# A nanobody interface with a clostridial MmcQ/YjbR family protein

The starting design is a 115-residue nanobody (VHH) that sits across an N-terminal loop and the C-terminal helices and tail of its target, an MmcQ/YjbR family DNA-binding protein from Clostridia. Nothing here is measured: all structures and effects on binding are computed predictions.

Target sequence: MTVDEIKKYCIDKPMTTEEYPFGDIPICYKLNGKIFAQLYPKSDRYMITLKCSPQEGEFYRTAFPSIVVRGYHCPPVQQPYWNTVYLDNFPDNELKVMIDMAYDLVFKSFSKKVQEKLLKTIGNI

Starting nanobody: QLQLVESGGGLVQAGGSMRLSCAASRNIRNYLMGWHRQAPGKQRELVAKIFVEGSLYADSVKGRFTISRDNTKNTVYLQMNSLKVEDTAVYYCAALRNSDKEAYWGQGTQVTVSS

This is the structural model for those sequences.
């Protein structure tokens, strides 16, 4: 996927904001204040860091060795919950699955009451 | 363009059940999906909406109606139980992505609940 395609795929998810809390890079995609994706769009470090479960993270690191690695700049206690994906020649369908799972995990991390409040805030349907 | 087609409406007796379907022309994974209804002479009102596994219901249908989705079939469902005459309306499927300025709407399916 191109940089613009990844950005569009992330921002199309409901209630998603694109933010720059660390300057120009990474580009952060958040749901209700929690980051689910961090995009490094430059060709000299073309990668994305995605929220994951420990089980999902281990699966992808094993399936794509040296391509899916532990989360970039993650402290040790956070590392089971983040994977970094090197994007050169990474399959589009697998990347979409990983982005979908990252978003879903962040949404599910909120209480049912918060989830209901978020659904009310979208409101226009 | 996303196209939405509702089906499953018709005539049903009060206390009965009915299942509505909304078929989408493409993948709906990134969409907030919903059902609205409009009774004669009334404004369109939210019935239910769903995203991921989270759902929200209007108070008037809570406990009687269940929204669900099957992303492999690009379809959203509304299971309606314990139907009442006041549930009589045209039911519309709706879809919205974060980047969309306006929702996509189906043409609607009539549900008529007789006493």
């Amino acid at each position: 996927m191109t940089v613009d395609e990844i950005k569009k795929y992330c921002i199309d998810k409901p209630m998603t904001t694109e933010e720059y809390p660390f300057g120009d890079i990474p580009i952060c995609y958040k749901l209700n204040g929690k980051i689910f994706a961090q995009l490094y769009p430059k060709s000299d470090r073309y990668m994305i860091t995605l929220k994951c479960s420990p089980q999902e993270g281990e699966f992808y690191r094993t399936a794509f060795p040296s391509i899916v690695v532990r989360g970039y700049h993650c402290p040790p206690v956070q590392q089971p919950y983040w994977n970094t994906v090197y994007l050169d020649n990474f399959p589009d369908n697998e990347l979409k699955v990983m982005i979908d799972m990252a978003y879903d995990l962040v949404f599910k991390s909120f209480s049912k009451k918060v989830q209901e409040k978020l659904l009310k805030t979208i409101g226009n349907i | 363009q996303l196209q939405l087609v509702e089906s499953g409406g018709g005539l049903v007796q009060a206390g009965g059940s009915m299942r509505l379907s909304c078929a989408a022309s493409r993948n709906i994974r990134n969409y907030l999906m919903g059902w609205h209804r409009q009774a004669p002479g009334k404004q369109r009102e939210l019935v239910a909406k769903i995203f991921v596994e989270g759902s929200l219901y209007a108070d008037s249908v809570k406990g009687r109606f269940t929204i669900s989705r099957d992303n492999t079939k690009n379809t959203v469902y509304l299971q309606m139980n314990s139907l009442k005459v006041e549930d009589t309306a045209v039911y519309y499927c709706a879809a919205l992505r974060n980047s969309d300025k306006e929702a996509y709407w189906g043409q609607g399916t009539q549900v008529t609940v007789s006493s």

Numbering is sequential along each chain and follows no antibody scheme. In the binder's CDR1, Arg29 forms a salt bridge with target Asp100, and Asn30 hydrogen-bonds to target Lys13. CDR2 lays Phe51, Val52, Glu53 and Leu56 along the target's helices, while CDR3 residues Arg97, Asn98 and Ser99 gather around target Asp12. The target's terminal Ile125 lies among binder Leu32, His36, Lys49, Ala94 and Leu96.

Each variant is made from, and compared with, the best design so far, called the reference. Initially this is the starting design.

## The Asp12–Pro14 region and neighbouring contacts

Applied to this binder, Asn30Asp is predicted to be detrimental to binding. Asn30 both hydrogen-bonds to and rests against target Lys13. Although a carboxylate might seem a natural partner for lysine, it cannot donate hydrogen bonds as the amide does. That is only a possible cause, since the variant cannot be placed reliably on the target.

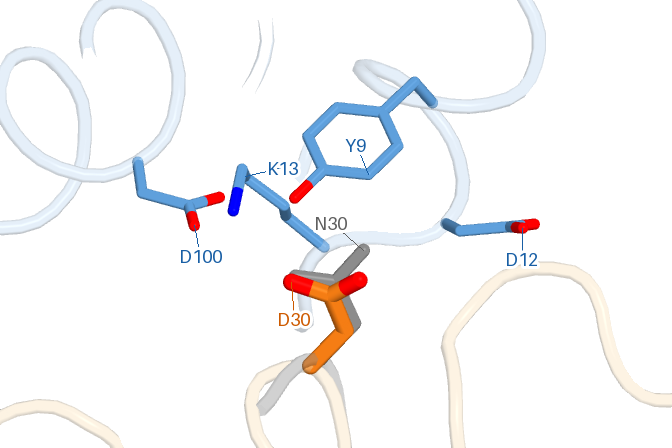
Asn30Asp laid onto the reference pose, with the old side chain gray, the new one orange, and target Tyr9, Asp12, Lys13 and Asp100 blue. Dashes in these pictures mark polar contacts in a single prediction; the text goes by what most predictions agree on, which may be fewer bonds.

If the binder carries Val52His and Asn98Arg, it is expected to bind less strongly. In the reference, Val52 lies against target Tyr103, Asp104 and Phe107, and Asn98 hydrogen-bonds to the target backbone at Ile11, Asp12, Met15 and Thr16. The larger replacements may fit poorly, but the variant's pose is uncertain and their effects cannot be separated.

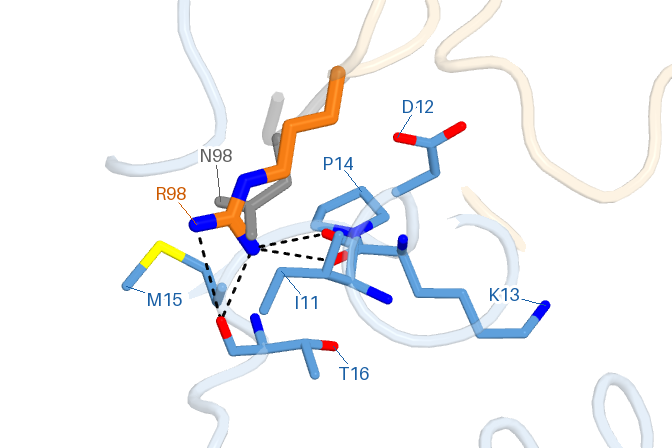
Asn98Arg beside the target segment from Ile11 to Thr16.

The Leu32Ile and Arg97Met variant, set against the reference, is a weaker predicted binder. Leu32 normally touches target Ile122 and Ile125, and Arg97 forms a salt bridge with target Asp12. Isoleucine moves the side-chain branch toward the backbone, and methionine removes the charge. With no dependable model of the complex, either could be responsible.

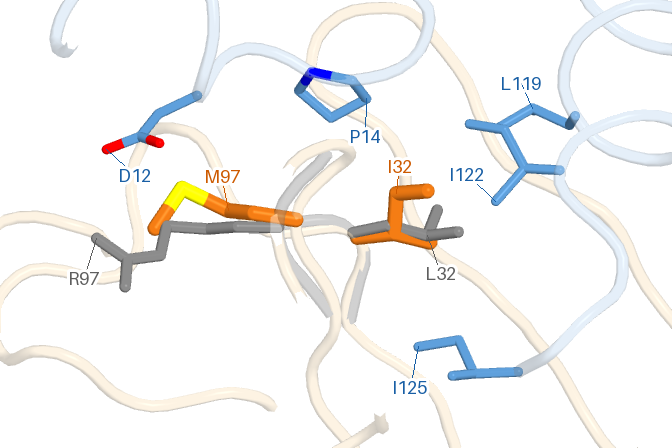
Leu32Ile and Arg97Met laid onto the reference pose, near target Asp12, Ile122 and Ile125.

With Leu32Val and Asn98Tyr, predicted binding suffers greatly. No convincing pose emerges. Valine may fall short of the target's Ile122 and Ile125, while a tyrosine ring is unlikely to reproduce the hydrogen bonds between Asn98 and the target loop.

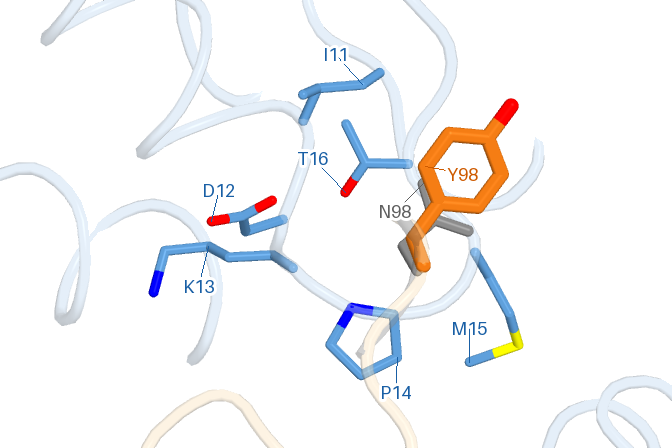
Asn98Tyr laid onto the reference pose, alongside target Ile11 to Thr16.

Applied together, Lys49Tyr and Asn98Met are predicted to weaken binding. Both original residues bond to the target's main chain, Lys49 at Leu119 and Ile125 and Asn98 in the N-terminal loop. The pair plausibly loosens both attachments, although the new contacts cannot be established.

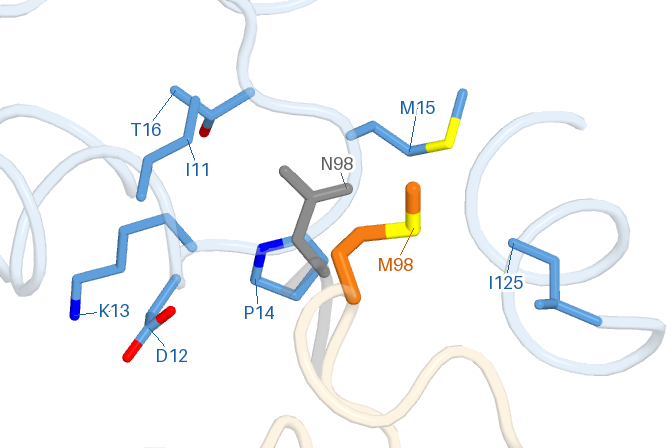
Asn98Met with target Ile11 to Thr16 and Ile125.

If Asn30Phe and Leu32Met are introduced, the nanobody is expected to bind less strongly. Phenylalanine cannot keep the side-chain hydrogen bond to target Lys13, and methionine offers target Ile122 and Ile125 a more flexible partner. The modelled arrangement is too uncertain to show which matters more.

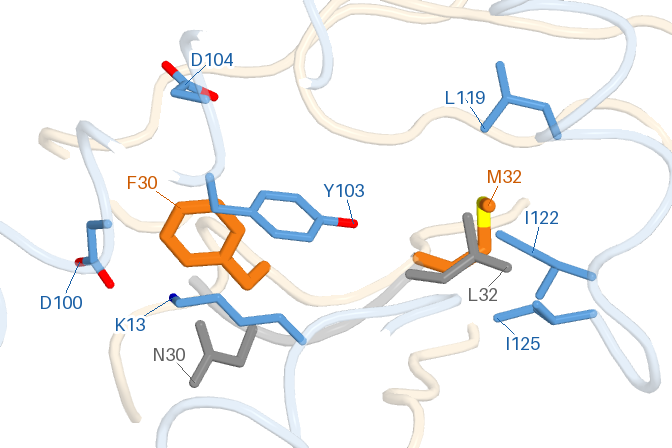
Asn30Phe and Leu32Met with target Lys13, Asp100, Tyr103, Ile122 and Ile125.

The Arg97Tyr variant is a weaker predicted binder than the reference. It removes a positive charge from near target Lys8, but also gives up the salt bridge to target Asp12. Although no reliable pose is available, this suggests that the attraction outweighs the repulsion, consistent with the earlier variant containing Arg97Met.

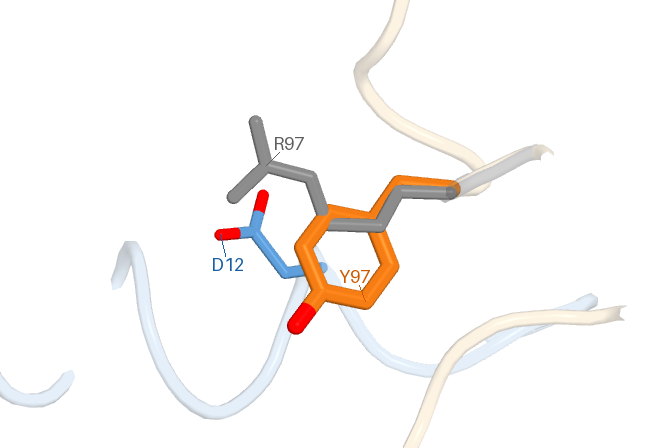
Arg97Tyr laid onto the reference pose beside target Asp12.

## CDR2 and the C-terminal helices

With Gly54Ala, predicted binding improves. Glycine only grazes target Phe107 and Leu119, whereas alanine settles against Phe107. The added methyl group probably fills a small hydrophobic gap, and may also restrain the loop. This variant becomes the reference.

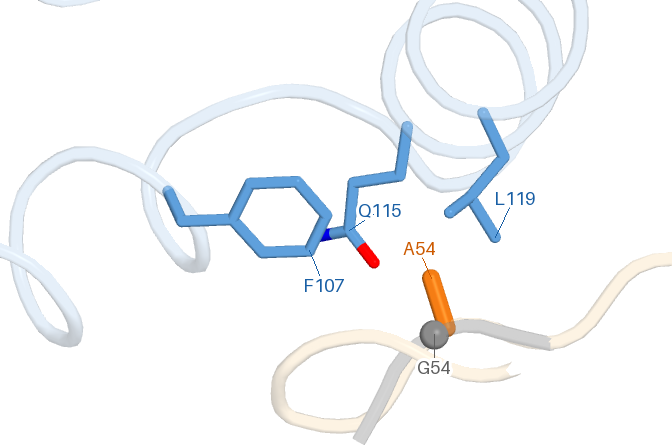
Gly54Ala with target Phe107, Gln115 and Leu119.

Applied to the new reference, Glu53Thr is predicted to be detrimental. Glutamate lies along target Lys108 and forms a salt bridge with it, while the shorter, neutral threonine scarcely reaches it. The loss of both reach and charge is the likely cause.

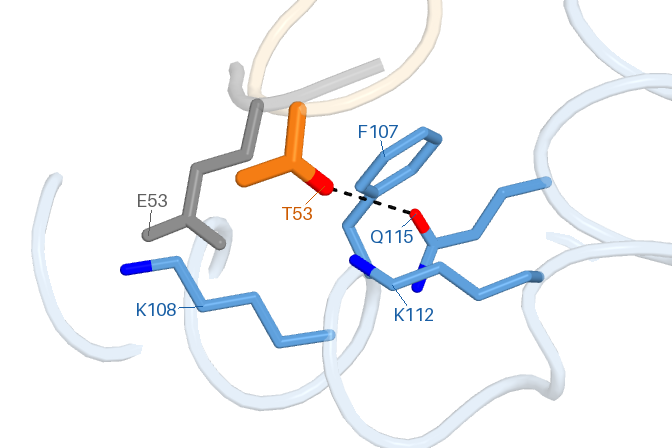
Glu53Thr with target Phe107, Lys108, Lys112 and Gln115.

If the binder carries Lys49Leu, it is expected to bind far less strongly. In this reference, Lys49 hydrogen-bonds to the target backbone at Leu119, Ile122 and Ile125, and also leans on Ile125. Leucine's side chain cannot make such bonds, and the variant finds no trustworthy pose. The lysine's charged tip probably helps secure the target's tail.

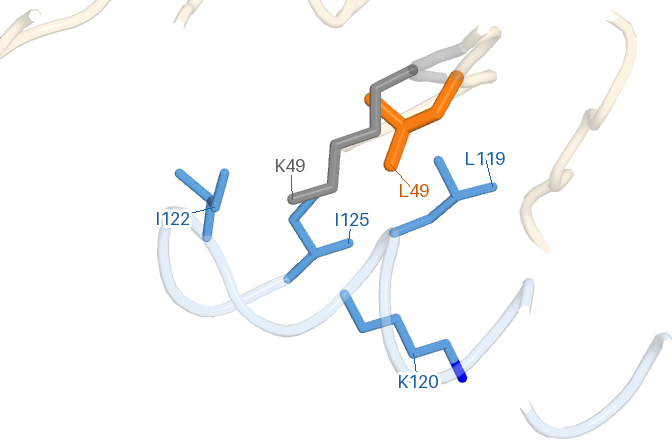
Lys49Leu with target Leu119, Lys120, Ile122 and Ile125.

The Phe51Met and Val52Trp variant, set against the reference, is a much weaker predicted binder. Met51 keeps target Pro14 and Phe107 but exchanges Tyr103 for Leu119 and Ile122, while Trp52 trades target Phe107 for Asp100. Binder Asn98 gains a hydrogen bond to the backbone of target Lys13, and Asn30 loses one to that of target Tyr9. Contact remains extensive, so poorer shape matching at either position may be the cause.

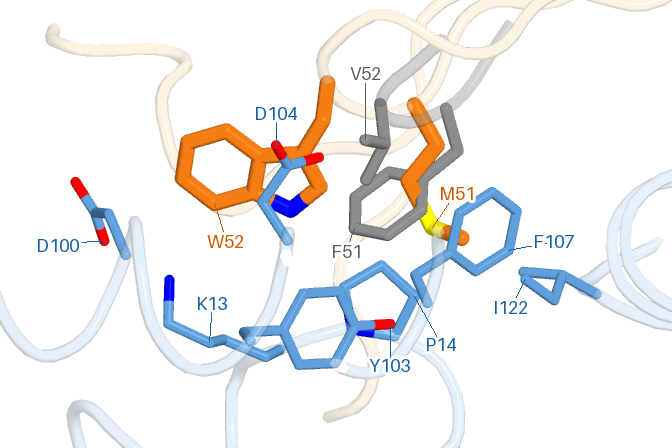
Phe51Met and Val52Trp with target Pro14, Asp100, Tyr103, Asp104 and Phe107.

With Leu32Trp and Val52Tyr, predicted binding suffers. Trp32 retains target Ile122 and Ile125 and adds Pro14, but Tyr52 loses target Phe107. Binder Glu53 also stops packing against target Lys108, and Asn30 again loses its bond to target Tyr9. A large ring at position 52 may unsettle CDR2, though this pair does not isolate that effect.

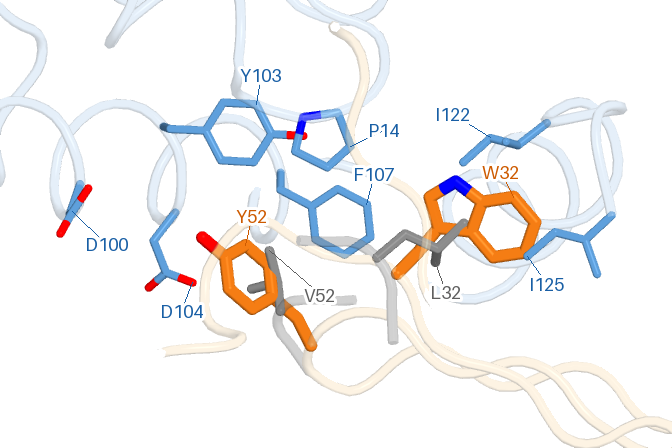
Leu32Trp and Val52Tyr with target Pro14, Tyr103, Phe107, Ile122 and Ile125.

## The face around Lys13, Asp100 and Asp104

Applied to the reference, Arg29His is predicted to be roughly neutral. Arginine's salt bridges to target Asp100 and Asp104 give way to hydrogen bonds with Lys13 and Asp104, while packing against Asp100 persists. Elsewhere, binder Phe51 gains target Ile122, Val52 loses target Tyr103, and Asn98 loses its bond to target Met15. These exchanges appear to balance, and the reference keeps arginine.

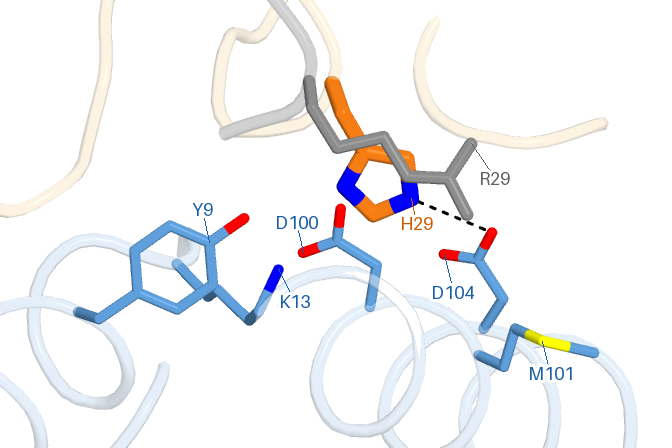
Arg29His with target Lys13, Asp100, Met101 and Asp104.

If Asn30Tyr is introduced, the nanobody is expected to bind far less strongly. Asn30 bonds to target Lys13 and the Tyr9 backbone. Tyrosine instead meets target Pro14, Asp100 and Tyr103, bonding to Asp104 and the Asp100 backbone. Binder Ala54 gains target Gln115, but Arg29 loses its packing and salt bridge with target Asp100, and Val52 loses target Tyr103. The ring seems to make its contacts at its neighbours' expense.

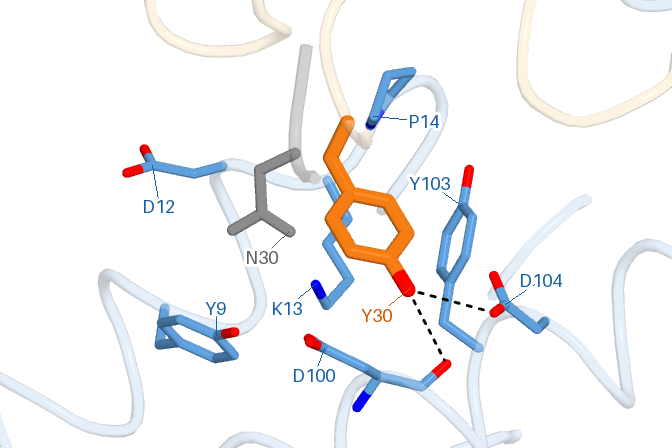
Asn30Tyr with target Tyr9, Lys13, Pro14, Asp100, Tyr103 and Asp104.

The Val52Ile variant is a weaker predicted binder than the reference. Isoleucine touches the same target residues as valine, Tyr103, Asp104 and Phe107, so the local contacts do not explain the result. Binder Asn30 loses its bond to the target Tyr9 backbone, which may reflect a small shift caused by the added bulk.

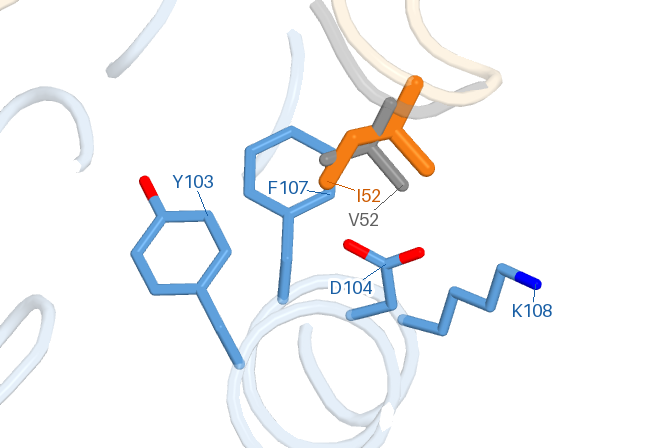
Val52Ile with target Tyr103, Asp104, Phe107 and Lys108.

With Ser55Thr and Asn98Tyr, predicted binding suffers. Position 55 merely brushes target Leu119 in either form. Tyr98 still lies against target Lys13 and Pro14 but makes none of asparagine's backbone hydrogen bonds, and CDR1 loses interactions with target Tyr9, Lys13 and Asp100. New contacts from binder Lys49, Phe51 and Val52 apparently do not compensate. The contacts point toward position 98, although a contribution from Thr55 cannot be excluded.

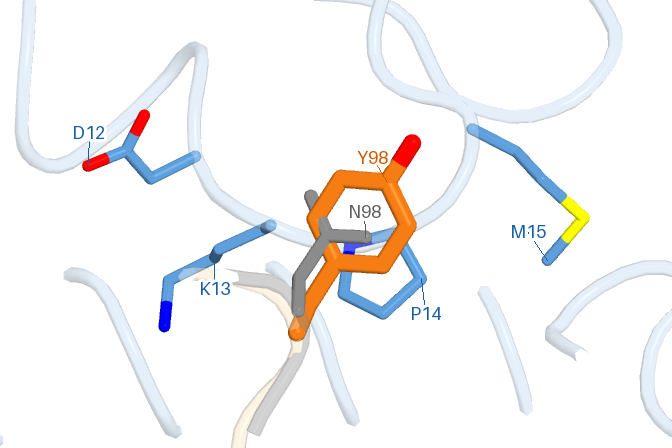
Asn98Tyr near target Asp12 to Met15, with the old binder laid onto the new pose.

## CDR3 and the target's tail

Applied together, Ala95Tyr and Glu102Tyr are predicted to benefit binding. Ala95 only skims target Ile125, and neither Glu102 nor either tyrosine holds a lasting target contact, so direct interactions do not explain the gain. Binder Asn27 and Asn30 acquire hydrogen bonds to target Asp100, while Arg29 loses its salt bridge there; Asn30 also releases target Tyr9, and Val52 target Tyr103. An indirect effect on loop shape or seating is possible. Both substitutions pass into the reference.

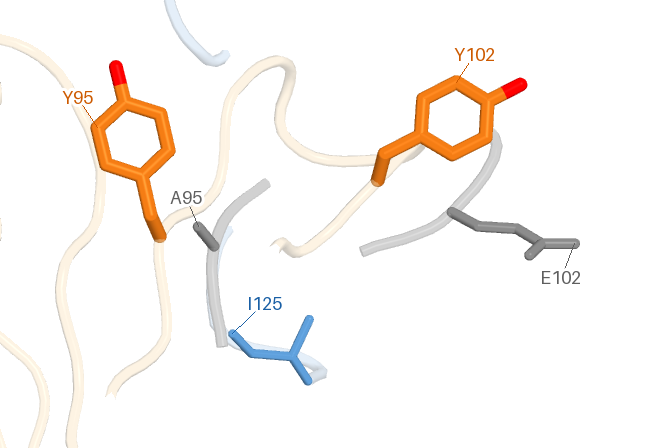
Ala95Tyr and Glu102Tyr, shown with target Ile125.

If this reference receives Leu96Lys, it is expected to bind more strongly. Lysine preserves leucine's contact with target Ile125 and adds a hydrogen bond to the Asn124 backbone. Its hydrocarbon stem and polar tip probably suit a tail that offers both a hydrophobic side chain and exposed main chain. Binder Lys49, Val52 and Ala54 gain packing, although Lys49 loses its bond to target Leu119, and Tyr31 and Phe51 leave target Pro14 and Met15, respectively. The substitution is retained.

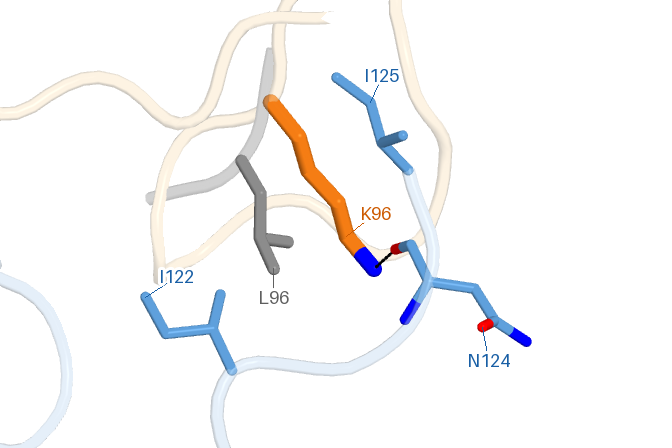
Leu96Lys with target Ile122, Asn124 and Ile125.

## The interface as a whole

The best design combines Gly54Ala, Ala95Tyr, Leu96Lys and Glu102Tyr. It is predicted to bind far better than the starting nanobody, with moderate confidence in the modelled interface.

Final nanobody: QLQLVESGGGLVQAGGSMRLSCAASRNIRNYLMGWHRQAPGKQRELVAKIFVEASLYADSVKGRFTISRDNTKNTVYLQMNSLKVEDTAVYYCAYKRNSDKYAYWGQGTQVTVSS

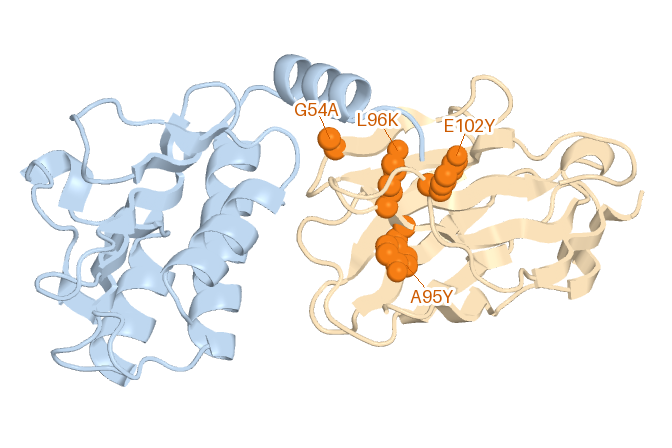
The whole final complex, with the target pale blue, the binder pale orange and the side chains that differ from the start as orange spheres.

At the target's tail, the predictions favor hydrophobic packing around Ile125 combined with long hydrogen-bond donors. Binder Lys49 and Lys96 supply both, bonding in the final model to the backbone of target Gly123 and Asn124, respectively. Along the helices, they favor binder Phe51, a compact Val52 and a small Ala54 around target Phe107, with Glu53 reaching target Lys108 and Gln115. The tyrosines at binder positions 95 and 102 are supported only as a pair.

Near target Lys13, Asp100 and Asp104, the predictions favor a small neutral amide at binder position 30 and accept arginine or histidine at 29. They also favor keeping Arg97 and Asn98, with reservations: in the final model Arg97 has no steady contact and Asn98 retains only packing. Asn98, like Leu32 and Phe51, is never varied alone.

The predictions argue against a purely hydrophobic residue at binder position 49, an acid or aromatic ring at 30, extra bulk at 52 and a short neutral residue at 53. At positions that touch this target, they favor modest additions, such as a methyl group or a polar tip, that preserve the contacts the position already makes.